Client: The target is 8-oxo-dGTP diphosphatase from Gammaproteobacteria, with this sequence: MSAAITLQPFAPCVSFILLRDDCVLLEKRRDDKEIDPGLVMVPGGHMEEGEHQHDTLLRELDEELGIRPLNARYVCSLLHPTDELQLLHYYLITEWHGNIQAHEAEAVFWQPLSELGALDITPDHTAIAEALRLYGV

The starting binder is a nanobody, numbered sequentially along its chain: ELQLVESGGGLVQAGGSLTVSCAASGFLLSTGGSGWSRQAPGKERELVAAILSNGSTMYADTVKGRFTISRDNAKNTLYLQMNSLKPEDTAMYYCAKYVVENGSIKLYWGQGTQVTVSG

The two are predicted to dock like this:
Amino acid sequence: MSAAITLQPFAPCVSFILLRDDCVLLEKRRDDKEIDPGLVMVPGGHMEEGEHQHDTLLRELDEELGIRPLNARYVCSLLHPTDELQLLHYYLITEWHGNIQAHEAEAVFWQPLSELGALDITPDHTAIAEALRLYGV
Amino acid sequence: ELQLVESGGGLVQAGGSLTVSCAASGFLLSTGGSGWSRQAPGKERELVAAILSNGSTMYADTVKGRFTISRDNAKNTLYLQMNSLKPEDTAMYYCAKYVVENGSIKLYWGQGTQVTVSG
């Protein structure tokens, strides 16, 4: 296709790569979620009407984890095909205020970067690798 | 160049009210999230309130119902109305702004304004 392409509908989302001590924060999604139930993924959420990505990042980090980022560095945006086509905007976060809590997920836990086989979706693997390449953790 | 200048702090009696403000220059407050943090002597800085670019607000549990954050886009100024003040609200209050630079988000702080609650 050499001309303008009409984009398929997609759901824009933000995903958070929180790094500390050579570990990344992962969540176990609840089994009653509509999308990716029970999967192990980086935390994230849908962009709401009227939000820029940074608005979503601030709101979702508060709602899901109870924290406020002190920085957030853009990593990449990747498509994640599920029952809906998601566009995941990944941000790296290495400093925040507050104590991490699992407000929405079944659990959150620190996963060693050497053991990322726990991840259930390929975009998360790719995005973590890109964050490490770009920012030299 | 980017500046955040807080003002309006001072001494106030317990149960009283005070409004602090933050004048921004070099950027528009409406283009990103902004908020207030505070730091009491010997304590870590804590988030008090935030307002997103779409106008949505968030508050720390310790101030819900007493504090109100607002933004005046025409004056490029952020406000924190503090009611029913308590001695534990005594702190340096800092204005903060999330700025997007090269696809990344960076937090800028002002120099702070002191609020002291006596009684």
């Amino acid at each position: 296709m050499s001309a303008a392409i009409t984009l398929q509908p997609f759901a824009p989302c933000v995903s958070f790569i929180l790094l500390r001590d050579d570990c990344v924060l992962l969540e176990k999604r609840r089994d009653d979620k509509e999308i990716d139930p029970g999967l192990v993924m980086v935390p994230g959420g849908h962009m709401e009407e009227g939000e820029h990505q940074h608005d979503t990042l601030l709101r979702e980090l508060d709602e899901e984890l109870g924290i406020r980022p002190l920085n957030a560095r853009y990593v990449c945006s990747l498509l994640h095909p599920t029952d809906e086509l998601q566009l995941l905007h990944y941000y790296l976060i290495t400093e925040w205020h507050g104590n991490i809590q699992a407000h929405e997920a079944e659990a959150v836990f620190w996963q060693p970067l050497s053991e990322l086989g726990a991840l259930d979706i390929t975009p998360d693997h790719t995005a973590i690798a890109e964050a490490l390449r770009l920012y030299g953790v | 160049e980017l500046q955040l200048v807080e003002s309006g702090g001072g001494l106030v009696q317990a149960g009283g009210s005070l409004t602090v403000s933050c004048a921004a220059s070099g950027f528009l407050l409406s283009t990103g999230g902004s908020g207030w943090s505070r730091q009491a002597p010997g304590k870590e800085r804590e988030l008090v309130a935030a307002i997103l670019s779409n106008g949505s607000t968030m508050y720390a549990d310790t101030v819900k119902g007493r504090f109100t954050i607002s933004r005046d886009n025409a004056k490029n100024t952020l406000y924190l109305q503090m009611n029913s003040l308590k001695p534990e609200d005594t702190a340096m209050y800092y204005c903060a702004k999330y700025v997007v630079e090269n696809g990344s988000i960076k937090l800028y702080w002002g120099q702070g304004t002191q609020v002291t609650v006596s009684g």

Consultant: Every structure and effect on binding I describe is computed rather than measured.

Client: Which better describes the binder's G33D variant in the first round: stronger than the starting design, or weaker?

Consultant: Neither; it is predicted to bind equivalently. G33, in CDR1, only grazes the target's H54, D55 and L58. Aspartate rests against D55 and L58, but brings its negative charge close to that of D55. The added contact and the repulsion may cancel out. The starting design remains the baseline.

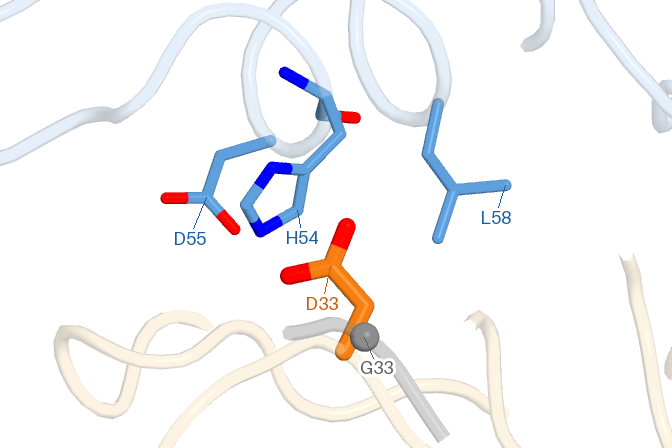
G33D beside target residues H54, D55 and L58, with the old side chain gray, the new one orange and the target's residues blue. Dashes in these pictures mark polar contacts in a single prediction; some don't hold up in repeat predictions, and the text doesn't count them.

Client: What is your best estimate of whether N54Y strengthens, weakens or preserves binding?

Consultant: Weakens, by this estimate. The binder's N54, in CDR2, lies against G50 in a target loop. With tyrosine there, the complex cannot be modelled reliably, so there are no new contacts to interpret. The ring may be too bulky for a spot so near the target's backbone.

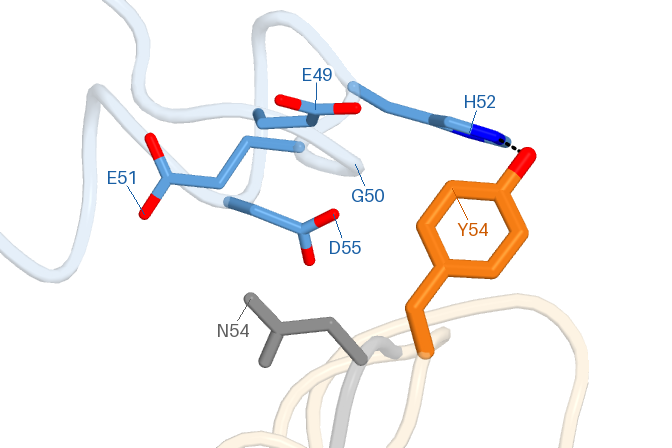
N54Y with target residues E49, G50, E51, H52 and D55.

Client: Does S53G give the target a stronger partner than the baseline?

Consultant: No, an equivalent one in the prediction, so serine stays. S53, in CDR2, hydrogen-bonds to the target's D55 through both its backbone and its side chain. Glycine gives up the hydroxyl but keeps the backbone bond, which suggests that the hydroxyl adds little.

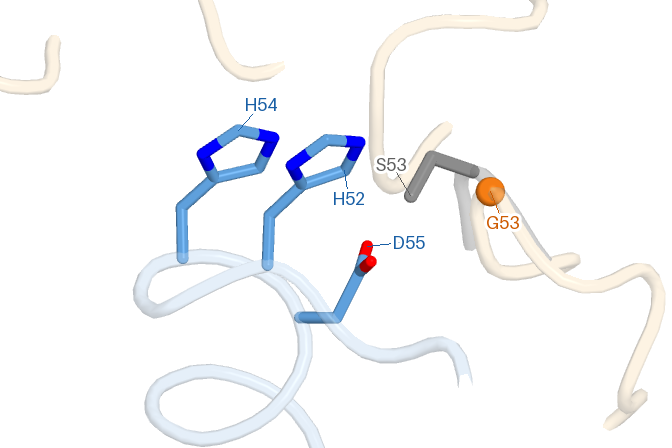
S53G near the target's H52, H54 and D55.

Client: Is G32L an upgrade over the baseline for binding?

Consultant: No, it's a predicted downgrade. G32, in CDR1, just brushes the target's H54, and the leucine variant has no dependable placement on the target. Glycine fits tight spaces and allows unusual backbone angles. Either could matter here, but the contacts don't settle it.

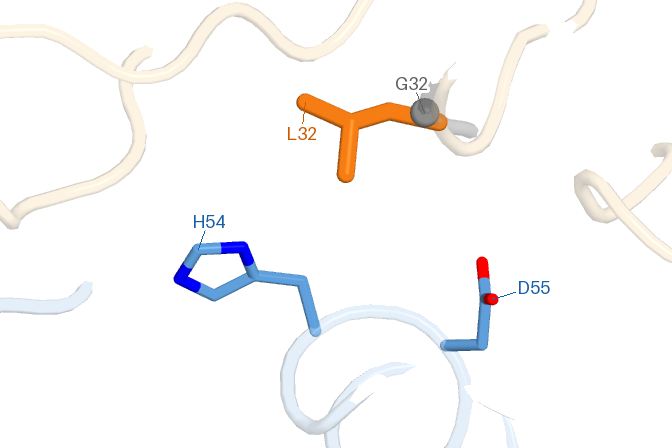
G32L alongside target residues H54 and D55.

Client: Is the L52Y variant a stronger binder than the baseline, or a weaker one?

Consultant: A weaker one, as modelled. L52, in CDR2, sits against D55 and L58 on a target helix. How the tyrosine variant would dock is uncertain. One plausible reading is that the space suits a compact aliphatic side chain better than a long, rigid aromatic one.

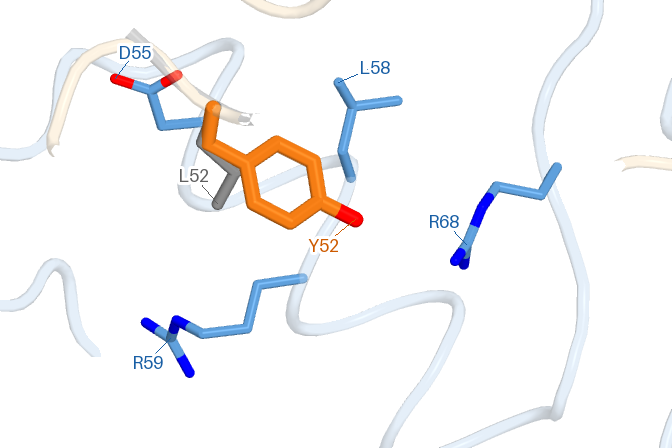
L52Y laid onto the baseline's pose, with target residues D55, L58, R59 and R68.

Client: Would you estimate that Y98R strengthens, weakens or preserves binding?

Consultant: Weakens, by this prediction. Y98, in CDR3, presses against the target's L58 and P69 and hydrogen-bonds to the backbone of P69. No trustworthy arrangement emerges for the arginine variant. A flexible, charged side chain is probably a poor substitute for a ring on this nonpolar patch.

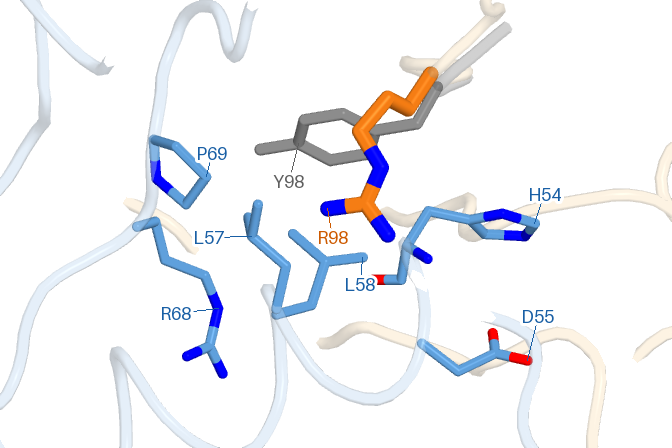
Y98R superimposed on the baseline's pose, with target residues including L58, R68 and P69.

Client: Can you tell me whether S56Y gives the target a stronger partner?

Consultant: Yes, a far stronger one by prediction, and it becomes the baseline. S56, in CDR2, has no consistent contact with the target. Tyrosine reaches the target helix, lies against R59, D62 and E63, and hydrogen-bonds to D62. Its ring can cover the carbon portions of those charged side chains while its hydroxyl meets a carboxylate, which likely explains the gain. The binder's framework residue L47 also gains backbone hydrogen bonds with the target's R68 and H97.

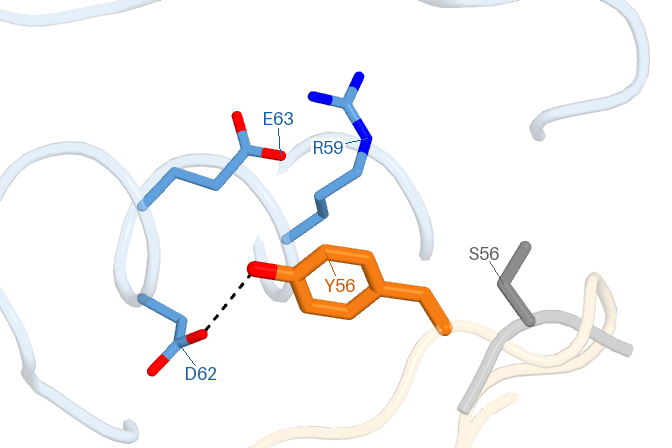
S56Y with the target's R59, D62 and E63.

Client: Is L107W an upgrade over this new baseline?

Consultant: No, it's a large computed downgrade. L107, in CDR3, makes a hydrophobic contact with the target's L70. Tryptophan, though bigger, only skims P69 and L70, so its broad ring apparently cannot settle where leucine does. A new backbone hydrogen bond between the binder's G103 and the target's Y74 does not compensate.

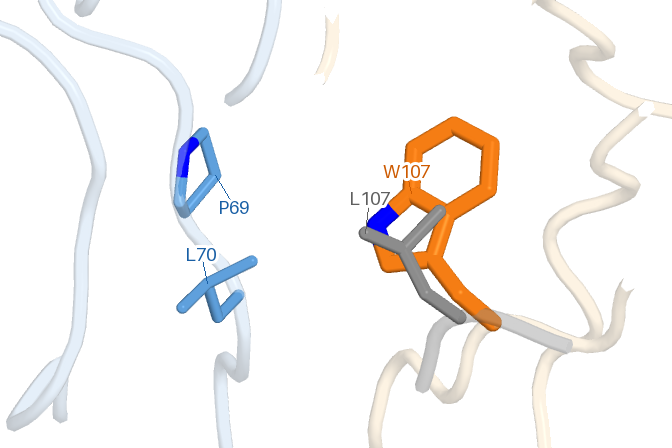
L107W next to target residues P69 and L70.

Client: Which describes L52I better: stronger than the baseline, or weaker?

Consultant: Stronger, in the prediction, so it is carried forward with S56Y. In the baseline, the binder's L52 touches the target's D55, L58 and R59; isoleucine keeps D55 and L58. The binder's S53 gains a backbone hydrogen bond to D55, while its Y56 and M58 lose their packing against the target's D62 and R68, respectively. These mixed changes don't clearly explain the gain. Given the tyrosine result here, a compact shape branching near the backbone may simply fit best.

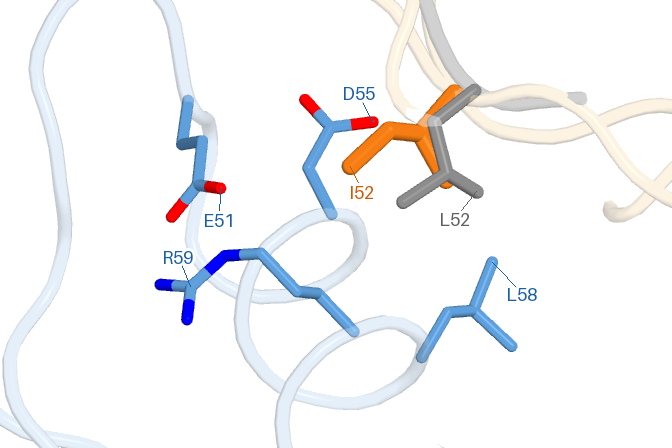
L52I among target residues E51, D55, L58 and R59.

Client: By your best estimate, does I105P strengthen, weaken or preserve binding?

Consultant: Weakens it greatly, by this estimate. I105, in CDR3, contacts the target's H54 and A72, and its backbone hydrogen-bonds to that of A72, on a strand. Proline touches both residues and the target's Y91, but it has no amide hydrogen to donate, and the bond disappears. The binder's Y98 and L107 also lose their packing against the target's P69 and L70, suggesting that the disturbance spreads through CDR3.

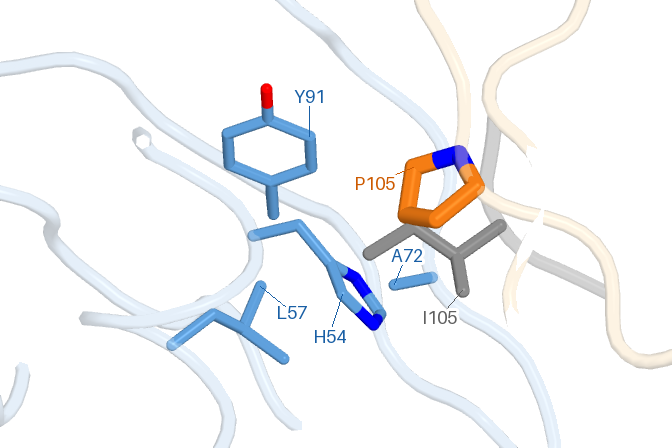
I105P with target residues H54, L57, A72 and Y91.

Client: Does Y56V make the nanobody a stronger partner than the baseline?

Consultant: No, a weaker one, as computed. The binder's Y56 lies along the target's R59 and E63 and hydrogen-bonds to D62. Valine manages only a glancing contact with R59. It seems too short to span the gap, and it has no hydroxyl to offer.

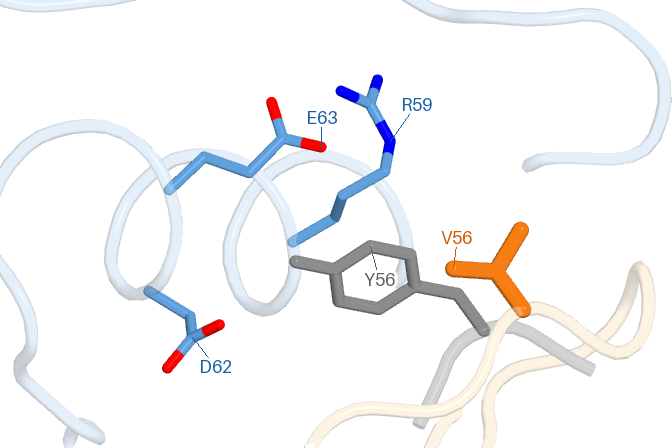
Y56V facing the target's R59, D62 and E63.

Client: Would I105Y be an upgrade for binding?

Consultant: No, it's expected to be a downgrade. Like the binder's I105, tyrosine contacts the target's H54 and A72 and keeps the backbone bond with A72. It even adds contact with the target's L57, so the contacts don't explain the loss. It does fare less badly than proline, consistent with that backbone bond mattering.

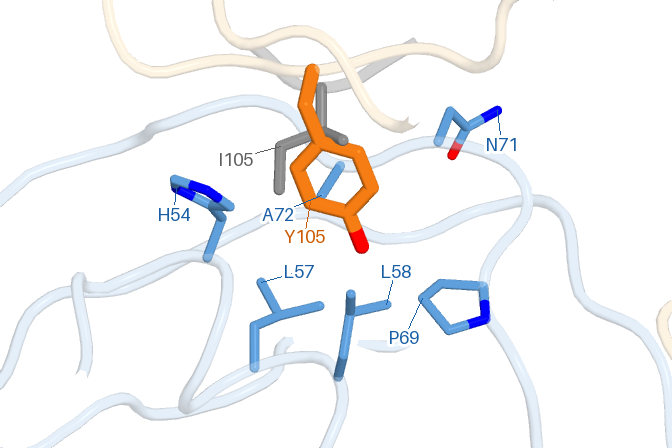
I105Y amid target residues including H54, L57 and A72.

Client: Is the S104W variant better described as stronger or weaker than the baseline?

Consultant: Neither; its modelled binding is about the same, and the mutation is not kept. S104, in CDR3, rests against R73 on the target's strand, and tryptophan does likewise. An aromatic ring can pair favorably with arginine, but here it finds no new partner and brings no evident benefit.

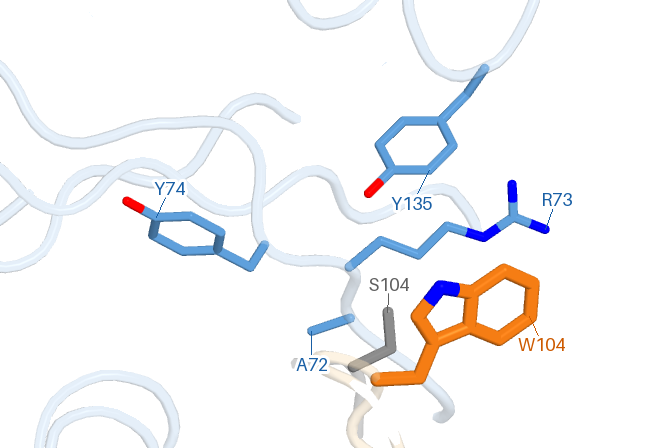
S104W near target residues A72, R73, Y74 and Y135.

Client: What is your estimate for Y56D: does it strengthen, weaken or preserve binding?

Consultant: Weakens it sharply, by this prediction. Aspartate holds no lasting contact with the target, giving up tyrosine's packing against R59 and E63 and its bond to D62. The binder's N54 also loses a hydrogen bond to the target's E51. Placing a negative charge near the acidic D62 and E63 may be why this costs more than valine.

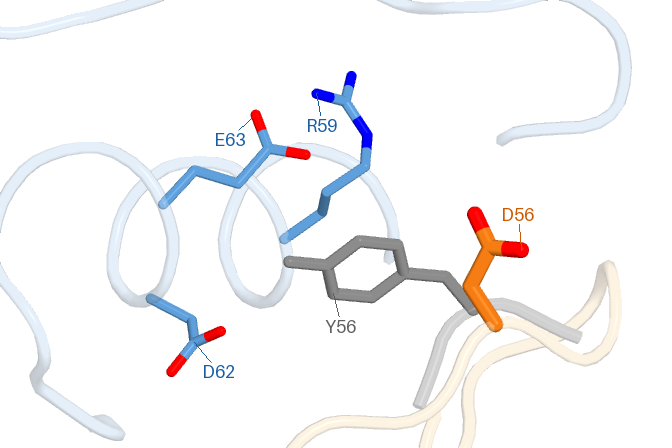
Y56D opposite target residues R59, D62 and E63.

Client: Could you say whether S53Y gives the target a stronger partner?

Consultant: No, a weaker one is predicted. Tyrosine leans on the target's G50, E51 and D55, but loses serine's backbone and side-chain hydrogen bonds to D55. The binder's I52 also loses contact with D55, and its N54 loses the bond to E51, although its Y56 regains packing against the target's D62. Since glycine was tolerated here, bulk that shifts the loop is a likelier cause than the missing serine hydroxyl.

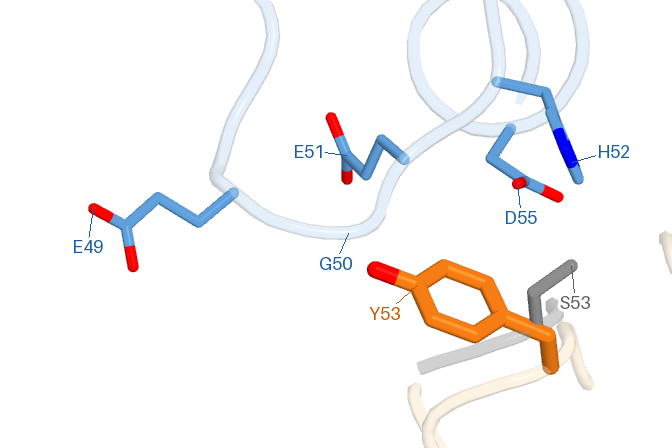
S53Y beside the target's E49, G50, E51, H52 and D55.

Client: Is this round's mutation, N54T, an upgrade over the baseline?

Consultant: Yes, it's a predicted upgrade, and it is kept. The binder's N54 hydrogen-bonds to the target's E51; threonine instead nestles against G50 and E51. The binder's Y56 and M58 also recover their packing against the target's D62 and R68. A small, branched residue may fit this target loop where tyrosine did not, letting the rest of CDR2 sit more snugly.

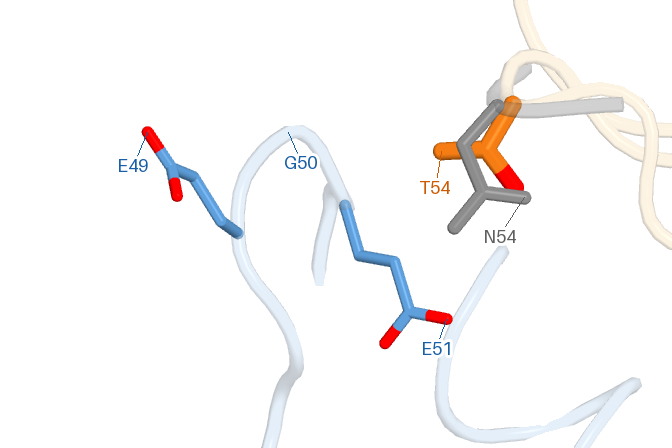
N54T with target residues E49, G50 and E51.

Client: Which design is best overall?

Consultant: The one carrying L52I+N54T+S56Y, all in CDR2, which is predicted to bind far better than the start. Its sequence is: ELQLVESGGGLVQAGGSLTVSCAASGFLLSTGGSGWSRQAPGKERELVAAIISTGYTMYADTVKGRFTISRDNAKNTLYLQMNSLKPEDTAMYYCAKYVVENGSIKLYWGQGTQVTVSG

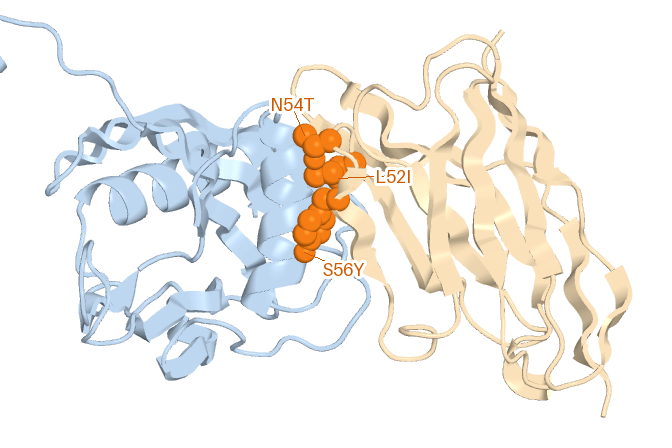
The whole final complex, with the target pale blue, the binder pale orange and the side chains that differ from the start as orange spheres.

Client: What does this target want from a binder?

Consultant: The predictions favor a CDR2 fitted closely to the target's helix from D55 to E63 and the loop before it. At binder position 56 they favor tyrosine, which reaches the target's R59 and E63 and bonds to D62. They prefer compact, branched residues nearby, isoleucine at 52 and threonine at 54, and a small residue at 53 that preserves the backbone bond to the target's D55.

In CDR3, they favor keeping the aromatic Y98 against the target's L58 and P69, the aliphatic L107 against its L70, and I105 with a backbone bond to its A72. The binder's framework residues R45 and L47 also contact the target, though no round varies them.

The predictions argue against bulky replacements at binder positions 32, 52, 53, 54, 105 and 107, arginine at 98, proline at 105, and short or acidic residues at 56. Extra size helps where it bridges a gap, as at 56; where a residue already meets the target, shape and intact backbone hydrogen bonds appear to count for more.